A Nanobody Against a DUF721 Domain-Containing Protein

Some protein surfaces ask a binder to do two unlike things at once. The site considered here is mostly helical. Part of it is oily, lined with leucine, isoleucine and methionine side chains that favor contact with other nonpolar groups. Beside that patch sit a glutamate, which carries a negative charge, and several polar side chains that can form hydrogen bonds. A binder has to cover the oily part without stranding polar groups there, and also has to come to terms with the charge.

The target is a DUF721 domain-containing protein from the bacterium Thermoflexibacter ruber, and the chain shown may be only one domain of it. The binder is a nanobody, a single antibody domain that makes most of its contacts through three loops, CDR1, CDR2 and CDR3. Both chains are numbered sequentially from their first residue. The structures and the binding outcomes described here are all computed, not measured.

Target sequence: MRQSEVSSLGEAIDAYLKAYRLKDRYQEAGIVVSWTELMGAPIARYTQRIFIKNKTLFVEISSAPLKNELLMSKNQIIKILNQNAGGNLVEEVIFL

Starting nanobody sequence: QVQLQESGGGLVQAGGSLRLSCAASGRTFSSYSMGWFRQAPGKEREFVTAISSSGGITNYADSVKGRFTISRDNAKNTAYLQMNSLKPEDTAVYYCAGAYGVLSILTGQYLYWGQGTQVTVSS

Structure prediction before any mutation:
């Protein structure tokens, strides 16, 4: 394989990986925006970390009383997030 | 810290339409999620619909899906409820409510309430 063909293939692979990583970050940003809209800014600021893995939403809340309150609304949170995503985005929520 | 006033209620025949408005005064309307509730005579107040502060999240009670549409105009500090295909069972006093997040509207907690407007649907 010529040097220019190897370089061109490497550039194509890099572009593909960057596009894939941008898609992932876009999906995570969408979750953060939805969470903030659902909770409101005053409550959302207690969220230290939020991400989805295998249709499980992981949410780290810095306030134990707030965490307990949100656990009681878990099913409504799932329902609203899925309805606005237009699909079955979240099946479970775990508060860390 | 938001004051809300509903308008647009009235008498309408079944199958008809009405549009309710909820005008907000006070600071930072664009920071509030908005919702509509209703209370028929002898019944508990019930959730109808909610919209997030940016309009990116909406939620509807099953009984009104496909017939009612919530919207908002943050430039005019106003939320709207378009009610189509009205039925006699939609007869109620309609209240707008505000909160910092959509979840507060859905749980009925920490709400700023309007005064209410009567909607009567005749058969």
């Amino acid at each position: 394989m010529r040097q220019s063909e190897v370089s061109s293939l490497g550039e194509a692979i890099d572009a593909y990986l960057k596009a894939y990583r941008l898609k992932d970050r876009y999906q995570e940003a969408g979750i953060v925006v939805s969470w903030t809209e659902l909770m409101g800014a005053p409550i959302a600021r207690y969220t230290q970390r939020i991400f989805i893995k295998n249709k499980t939403l992981f949410v780290e809340i810095s306030s134990a009383p707030l965490k307990n309150e949100l656990l009681m609304s878990k099913n409504q949170i799932i329902k609203i997030l899925n309805q606005n995503a237009g699909g079955n985005l979240v099946e479970e929520v775990i508060f860390l | 810290q938001v004051q809300l006033q509903e308008s647009g209620g009235g008498l309408v025949q079944a199958g008809g339409s009405l549009r309710l408005s909820c005008a907000a005064s006070g600071r930072t309307f664009s920071s509030y999620s908005m919702g509509w509730f209703r209370q028929a005579p002898g019944k508990e107040r019930e959730f109808v619909t909610a919209i997030s502060s940016s309009g990116g999240i909406t939620n509807y009670a099953d009984s009104v899906k496909g017939r009612f549409t919530i919207s908002r105009d943050n430039a005019k500090n106003t939320a709207y409820l378009q009610m189509n295909s009205l039925k006699p069972e939609d007869t109620a006093v309609y209240y707008c409510a505000g909160a910092y997040g959509v979840l507060s509207i859905l749980t009925g907690q920490y709400l700023y309430w309007g005064q209410g407007t009567q909607v009567t649907v005749s058969s």

In the starting model, CDR2 handles the charge. Binder residues S52, S53 and S54 all hydrogen-bond to target E37, while I57 rests against S34, E37 and N84, and N59 reaches I80 and Q83. CDR3 covers the oily patch: V102 meets L38, L103 meets L38, M39, S73 and I77, and L106 meets I80. Y100 lies on P42. The backbones of V102 and L103 also hydrogen-bond with the target's backbone at E37 and L38. This starting nanobody serves as the current lead, against which a new design is compared.

The first design makes two swaps in CDR3, V102I/L106R. V102 touches L38, and L106 touches I80. The modelled interface deteriorates, and neither new side chain is placed reliably. Arginine brings a charge to a spot where leucine met oily I80, which may be the larger fault, but the pair is not separated. The lead stays as it was.

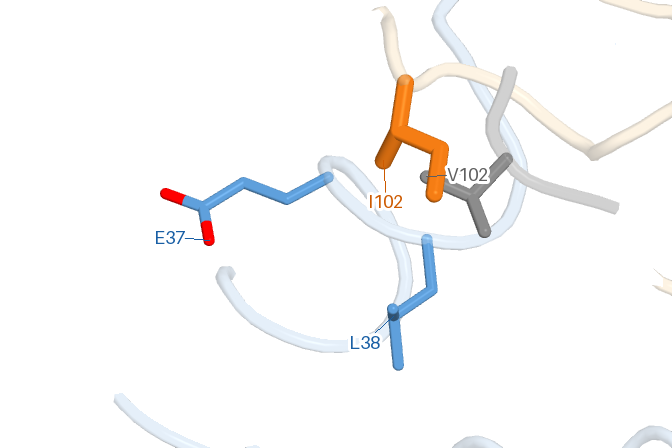
Close-up of V102I with target residues E37 and L38; the old side chain is gray, the new one orange and the target blue. Dashes in these pictures mark polar contacts in a single prediction; the text counts only contacts that most of the models share.

Next comes S33D, a single swap in CDR1, where the serine just grazes E37. This design is predicted to bind worse than the current lead, with no dependable position for the new residue. Aspartate and glutamate are both negative, so repulsion is the likely reason. S33 is retained.

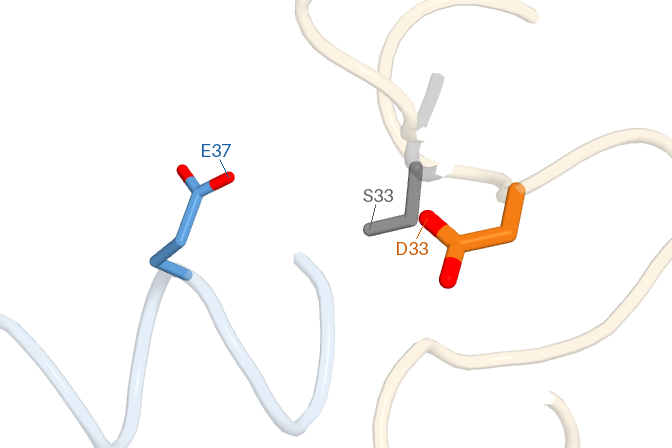
Close-up of S33D near target residue E37.

The third design combines S52D/G56R in CDR2 with G101L in CDR3. S52 hydrogen-bonds to E37, G56 brushes N84, and G101 lies lightly along E37 to G40. Computed binding goes down, and the model gives no trustworthy contacts for the three replacements. S52D again sets an acid against E37, a plausible cause, though the other two swaps could share the blame. The lead is unchanged.

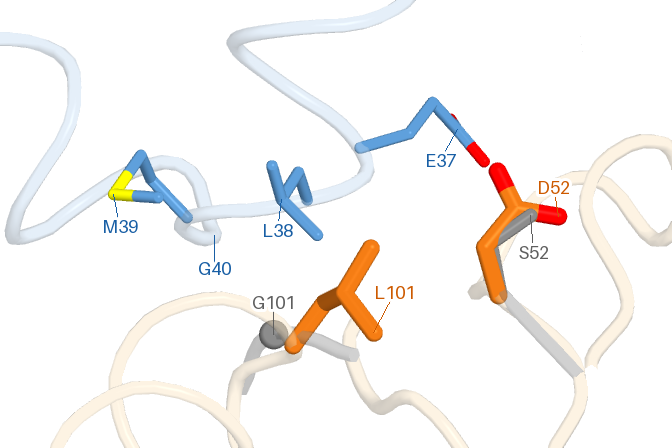
Close-up of G101L and S52D, laid onto the earlier design's pose, with target residues E37, L38, M39 and G40.

S53R/T107I/Y110V follows. S53, in CDR2, hydrogen-bonds to E37. In CDR3, T107 skims S73 and Q76, and Y110 skims E69. The modelled interface improves, and all three swaps are carried forward. R53 now forms a salt bridge with E37, I107 lightly meets Q76, and V110 has no lasting contact. N59 loses I80, and V102 loses its backbone bond with E37. Opposite charges make R53 the natural candidate for the gain, but this design alone cannot prove it.

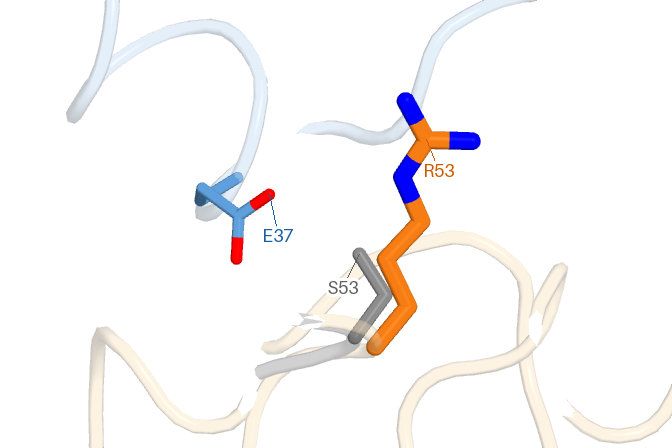
Close-up of S53R with target residue E37.

From this new lead, the next design has S52H in CDR2 and L103W/Q109Y in CDR3. S52 bonds to E37, L103 sits among L38, M39, S73 and I77, and Q109 has no steady partner. By the score it is far inferior to the lead, and none of the new residues settles convincingly. Tryptophan is much bulkier than leucine and may not fit where L103 sat, but the three swaps were made together. All three are dropped.

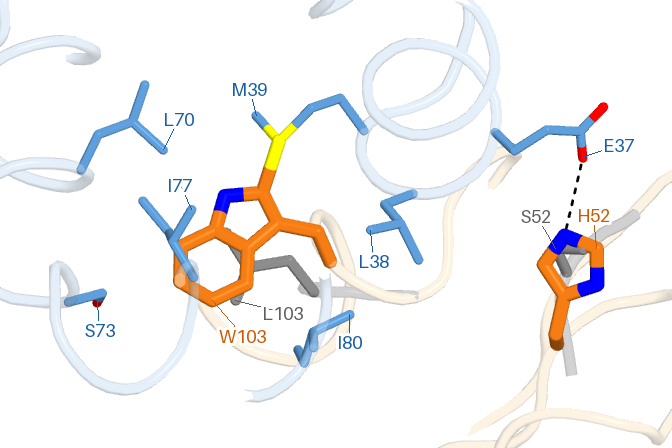
Close-up of L103W and S52H, with target residues including E37, L38, M39, S73 and I77.

G55L/N59S/V102D places two swaps in CDR2 and one in CDR3. G55 lies close to E37 with little contact, N59 hydrogen-bonds to Q83, and V102 covers L38. The modelled interface deteriorates sharply, leaving no reliable picture of the new contacts. V102D exchanges an oily side chain for a charged one beside L38, a likely handicap, although its share is not isolated. The lead holds.

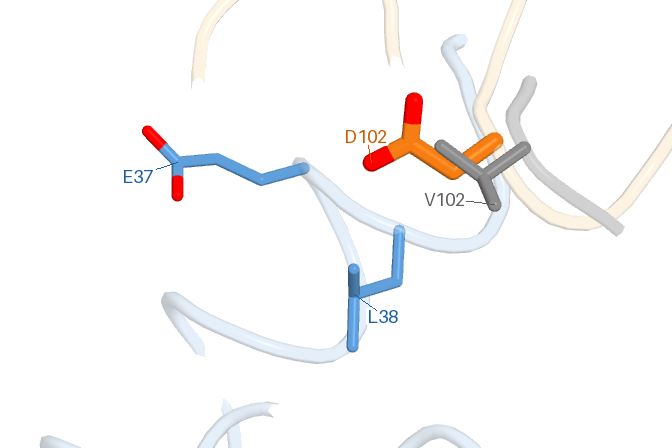
Close-up of V102D with target residues E37 and L38.

In S54R/I57E/I107F, the first two swaps are in CDR2 and the third is in CDR3. S54 hydrogen-bonds to E37 through both its backbone and its side chain, I57 rests on S34, E37, L38 and N84, and I107 grazes Q76. This design is predicted to bind much worse, and its new contacts cannot be read with any trust. I57E loses an oily side chain and adds a negative one near E37, which probably hurts; the effects of the other two remain unknown. Nothing is carried forward.

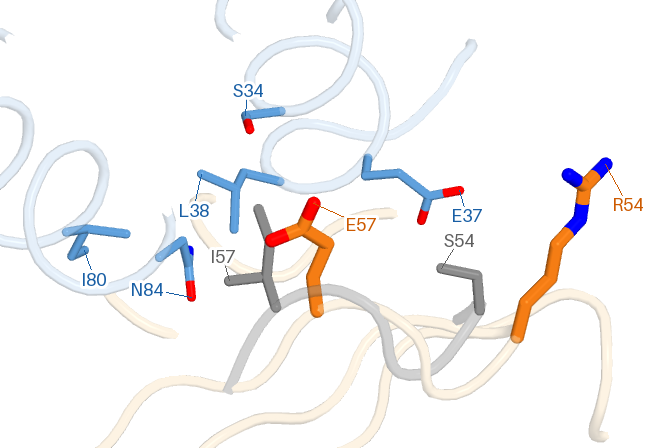
Close-up of I57E and S54R, with target residues S34, E37, L38, I80 and N84.

T58F/L103I pairs a CDR2 swap with one in CDR3. T58 offers a backbone hydrogen bond to N84, and L103 fills its place among L38, M39, S73 and I77. Computed binding goes down. F58 keeps the backbone bond, and I103 keeps most of its neighbors but loses S73. N59 regains I80, while R53 loses its salt bridge. The different shape of isoleucine may suit the patch less well, but the contacts do not settle which swap matters. The lead remains.

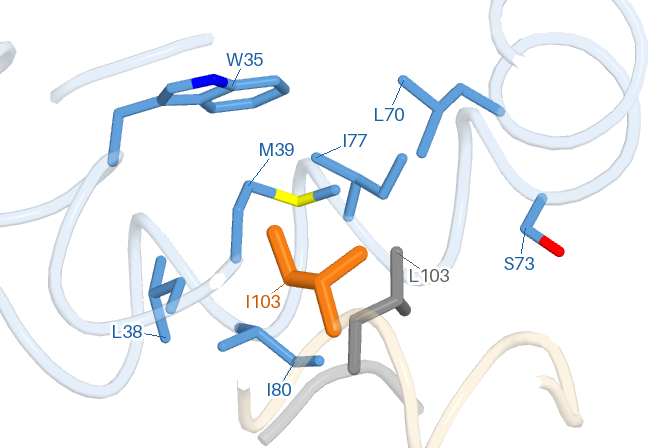
Close-up of L103I, with target residues including W35, L38, M39, S73 and I77.

S54N/V102F again touches both loops. S54 bonds to E37, and V102 meets L38 while sharing a backbone bond with it. The result is far inferior by the score, without a dependable pose for either residue. Phenylalanine is oily like valine but much larger, so size may be the problem; the S54N swap leaves that uncertain. Both are set aside.

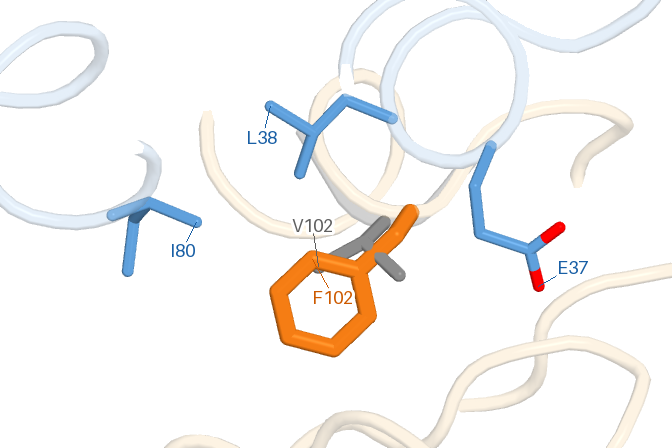
Close-up of V102F with target residues E37, L38 and I80.

G101D stands alone. This CDR3 glycine has no side chain and lies lightly against E37, L38, M39 and G40. The modelled interface becomes far worse, and D101 finds no reliable place. Here the loss belongs to one swap. A negative charge near E37 is one likely reason, and the added bulk may be another. G101 stays.

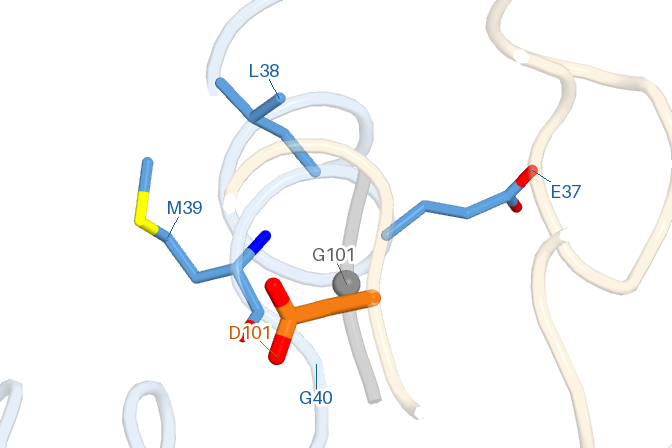
Close-up of G101D with target residues E37, L38, M39 and G40.

R53N replaces the CDR2 arginine, which holds a salt bridge with E37 in the current lead. The computed score is about level, so the lead keeps R53. N53 only grazes E37, and S54 loses its backbone bond to the same glutamate. Although opposite charges attract, the salt bridge adds little that this comparison can detect. It therefore cannot safely be credited with the earlier gain.

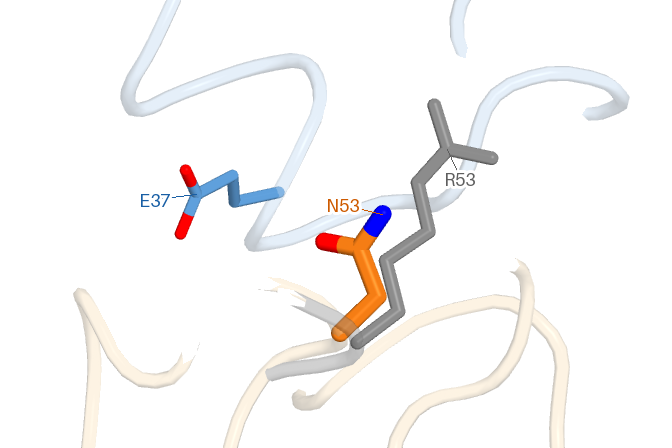
Close-up of R53N with target residue E37.

T58N changes one CDR2 residue, whose backbone bonds to N84. Computed binding goes up by a large margin, and N58 joins the lead. Yet N58 itself only brushes Q83. The whole pose shifts: I57 reaches Q83, and N59 reaches Q76 and I80, while S52 gives up E37 and S54 loses its backbone bond there. The swap earns the credit, but the contacts do not explain why the gain is so large.

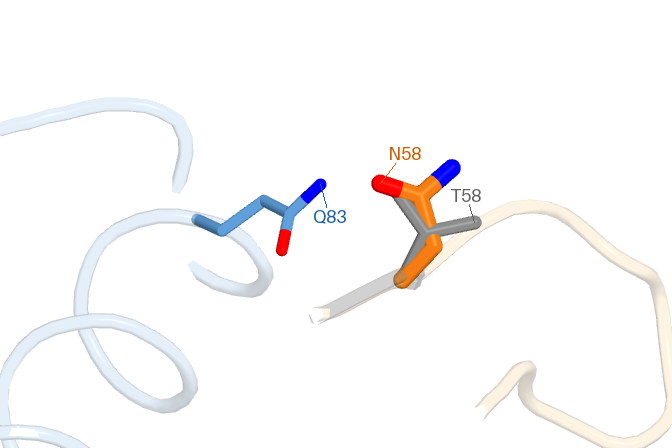
Close-up of T58N with target residue Q83, the old binder laid onto the new pose.

L103Y changes the center of CDR3. In the shifted lead, L103 touches W35, L38, M39, I77 and I80. The tyrosine design is predicted to bind worse. Y103 meets L38, M39, I43, L70, S73 and I77, and adds a hydrogen bond to S73. S52 and S54 regain bonds to E37, but N59 loses Q76 and S104 loses the backbone of M39. More contacts do not bring a better score here. Tyrosine's larger, more polar side chain may suit this oily spot less well than leucine, which is kept.

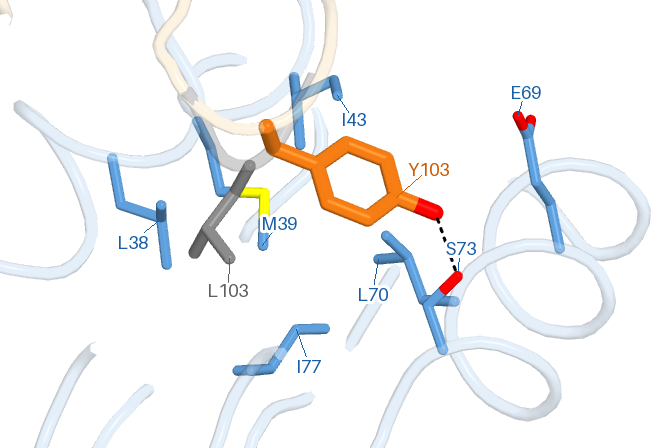
Close-up of L103Y, with target residues including L38, M39, I43, L70, S73 and I77.

G101M returns to the CDR3 glycine beside E37, L38, M39 and G40. The modelled interface is far worse, with no settled pose for the methionine. Since M101 is uncharged, charge cannot be the whole problem at this position; any sizeable side chain may be too much. The lead keeps its glycine.

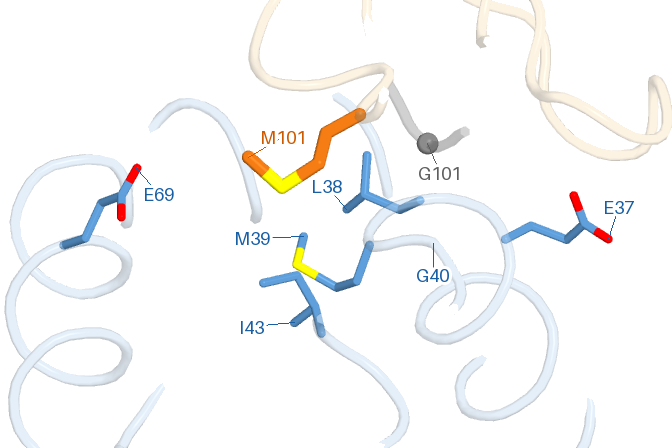
Close-up of G101M, with target residues including E37, L38, M39 and G40.

L103Y/S104V/L106A makes three CDR3 swaps. L103 covers the oily patch, S104 hydrogen-bonds to the backbone of M39, and L106 touches S73 and Q76. By the score this design is far inferior. Y103 again bonds to S73, V104 has no steady contact, and A106 just reaches E69. L103Y alone was worse by less, so the other swaps probably add to the loss. Valine cannot replace the serine's side-chain hydrogen bond, and alanine is smaller than leucine, but their shares are not separated. All three are dropped.

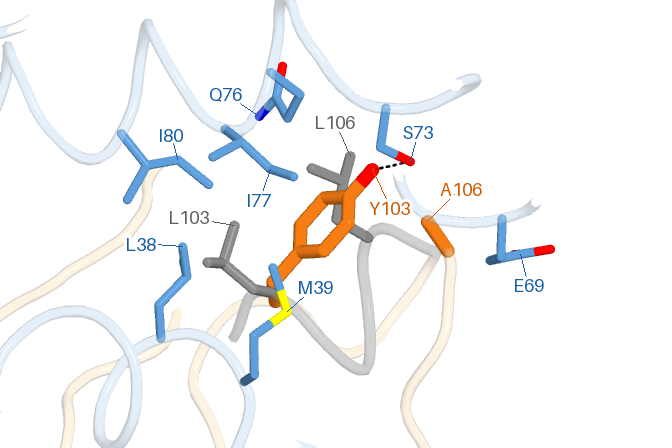
Close-up of L103Y and L106A, with target residues including L38, M39, E69, S73 and Q76.

I107L exchanges one oily CDR3 residue for another of the same size. I107 rests on E69 and L70 in the current lead. Computed binding goes down. L107 merely skims S73, and the pose moves: S52 and S54 recover E37, while I57 loses Q83, N59 loses Q76 and L103 loses W35. The difference in side-chain shape may matter, but the mixed contacts give no firm reason. I107 remains.

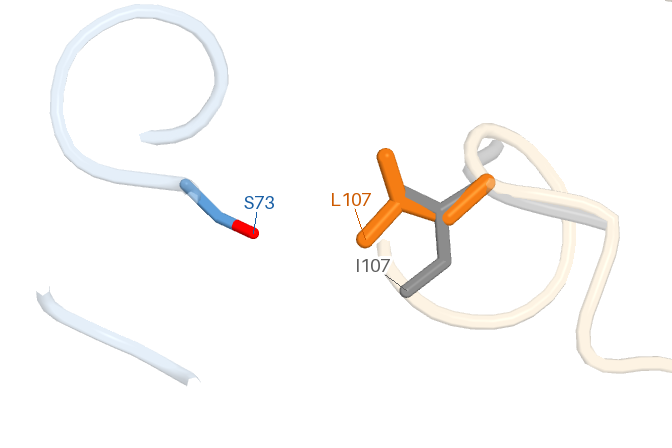
Close-up of I107L with target residue S73, the old binder laid onto the new pose.

N59Y/L106V joins a CDR2 swap to a CDR3 swap. N59 hydrogen-bonds to Q76 and touches I80; L106 touches S73 and Q76. This design is superior by the score, and both swaps are carried forward. Y59 lies against K79, I80 and Q83, and V106 meets I80. S52 and S54 bond to E37 again, though L103 gives up W35 and I80. Tyrosine's broad aromatic ring can cover both oily and polar neighbors, a likely help, but the pair shares the credit.

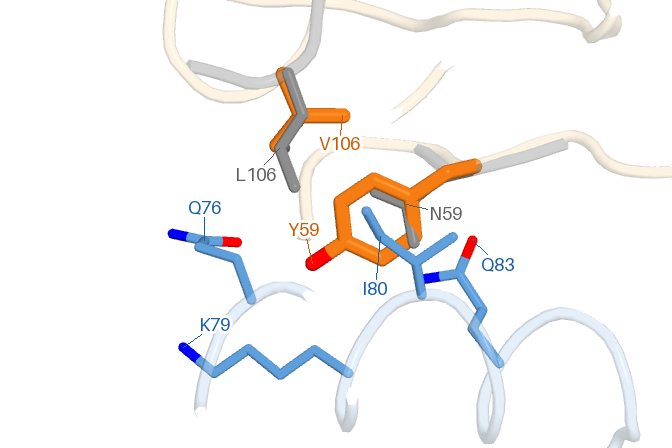
Close-up of N59Y and L106V with target residues Q76, K79, I80 and Q83, the old binder laid onto the new pose.

S52N/L103E starts from this newer lead. S52, in CDR2, bonds to E37; L103, in CDR3, meets L38, M39, S73 and I77. The modelled interface deteriorates greatly, and neither replacement is placed dependably. Glutamate puts a charge where leucine met oily side chains, a probable cause, though S52N may contribute. The lead is unaltered.

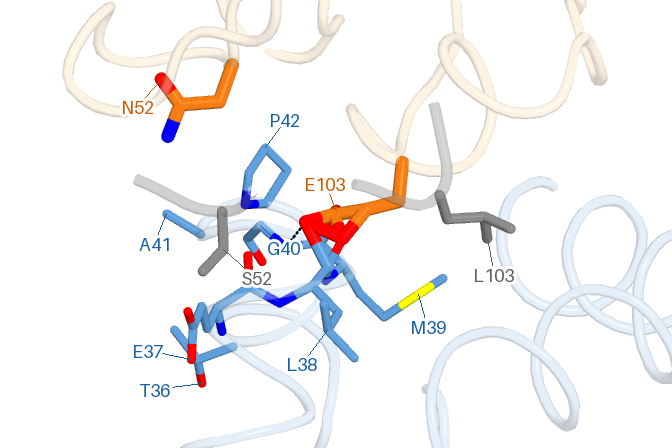
Close-up of L103E and S52N, with target residues including E37, L38, M39, G40 and P42.

S52N/Y100Q pairs the same CDR2 swap with one in CDR3, where Y100 lies on P42. It is predicted to bind far worse. N52 has no steady contact, and S54 also loses E37. Q100 still touches P42, but without an aromatic ring. L103 gains I80, and S104 regains the backbone of M39, which evidently does not compensate. Loss of the CDR2 contacts with E37 may explain much of the drop, but the two swaps cannot be told apart. The lead does not change.

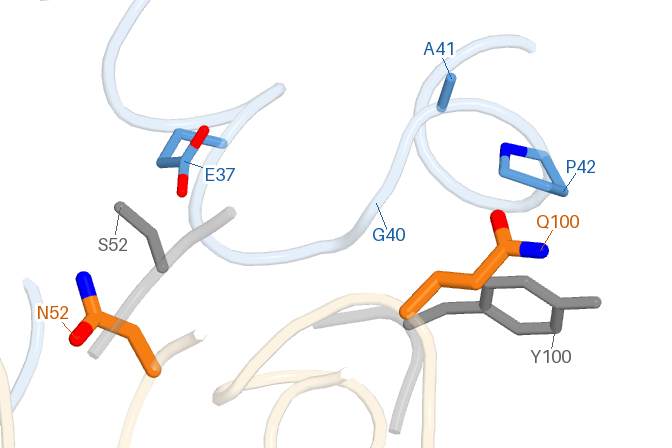
Close-up of Y100Q and S52N with target residues E37, G40, A41 and P42.

The best design overall is therefore the lead that carries S53R, T58N, N59Y, L106V, T107I and Y110V. It is predicted to bind far better than the starting nanobody, and its modelled interface is well defined.

Final nanobody sequence: QVQLQESGGGLVQAGGSLRLSCAASGRTFSSYSMGWFRQAPGKEREFVTAISRSGGINYYADSVKGRFTISRDNAKNTAYLQMNSLKPEDTAVYYCAGAYGVLSIVIGQVLYWGQGTQVTVSS

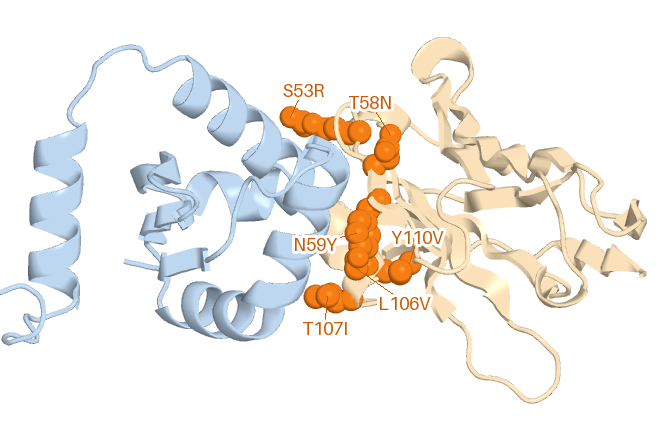
The whole final complex, with the target pale blue, the binder pale orange and the side chains that differ from the start shown as orange spheres.

What does this target want from a binder? The predictions favor an oily CDR3 center. L103 belongs against L38, M39, S73 and I77: tyrosine alone is worse there, and tryptophan, isoleucine and glutamate all appear in losing combinations. V102 and V106 extend that cover to L38 and I80. No replacement for V102 has helped, though each was tried alongside other swaps. G101 is best left bare, since aspartate and methionine each score far worse there alone.

In CDR2, small S52 and S54 suit E37, although the evidence against replacing them comes only from combined swaps, and one lead scored well without the S52 contact. Position 53 is tolerant: arginine can pair with E37, but asparagine scores about the same. N58 has the clearest single benefit and the least clear explanation. Y59 offers a broad surface to K79, I80 and Q83, with its credit shared with V106. I57 supports S34, E37, L38 and N84. Above all, the predictions advise against new acids near E37, most clearly at positions 33 and 101, and against charge in the oily patch.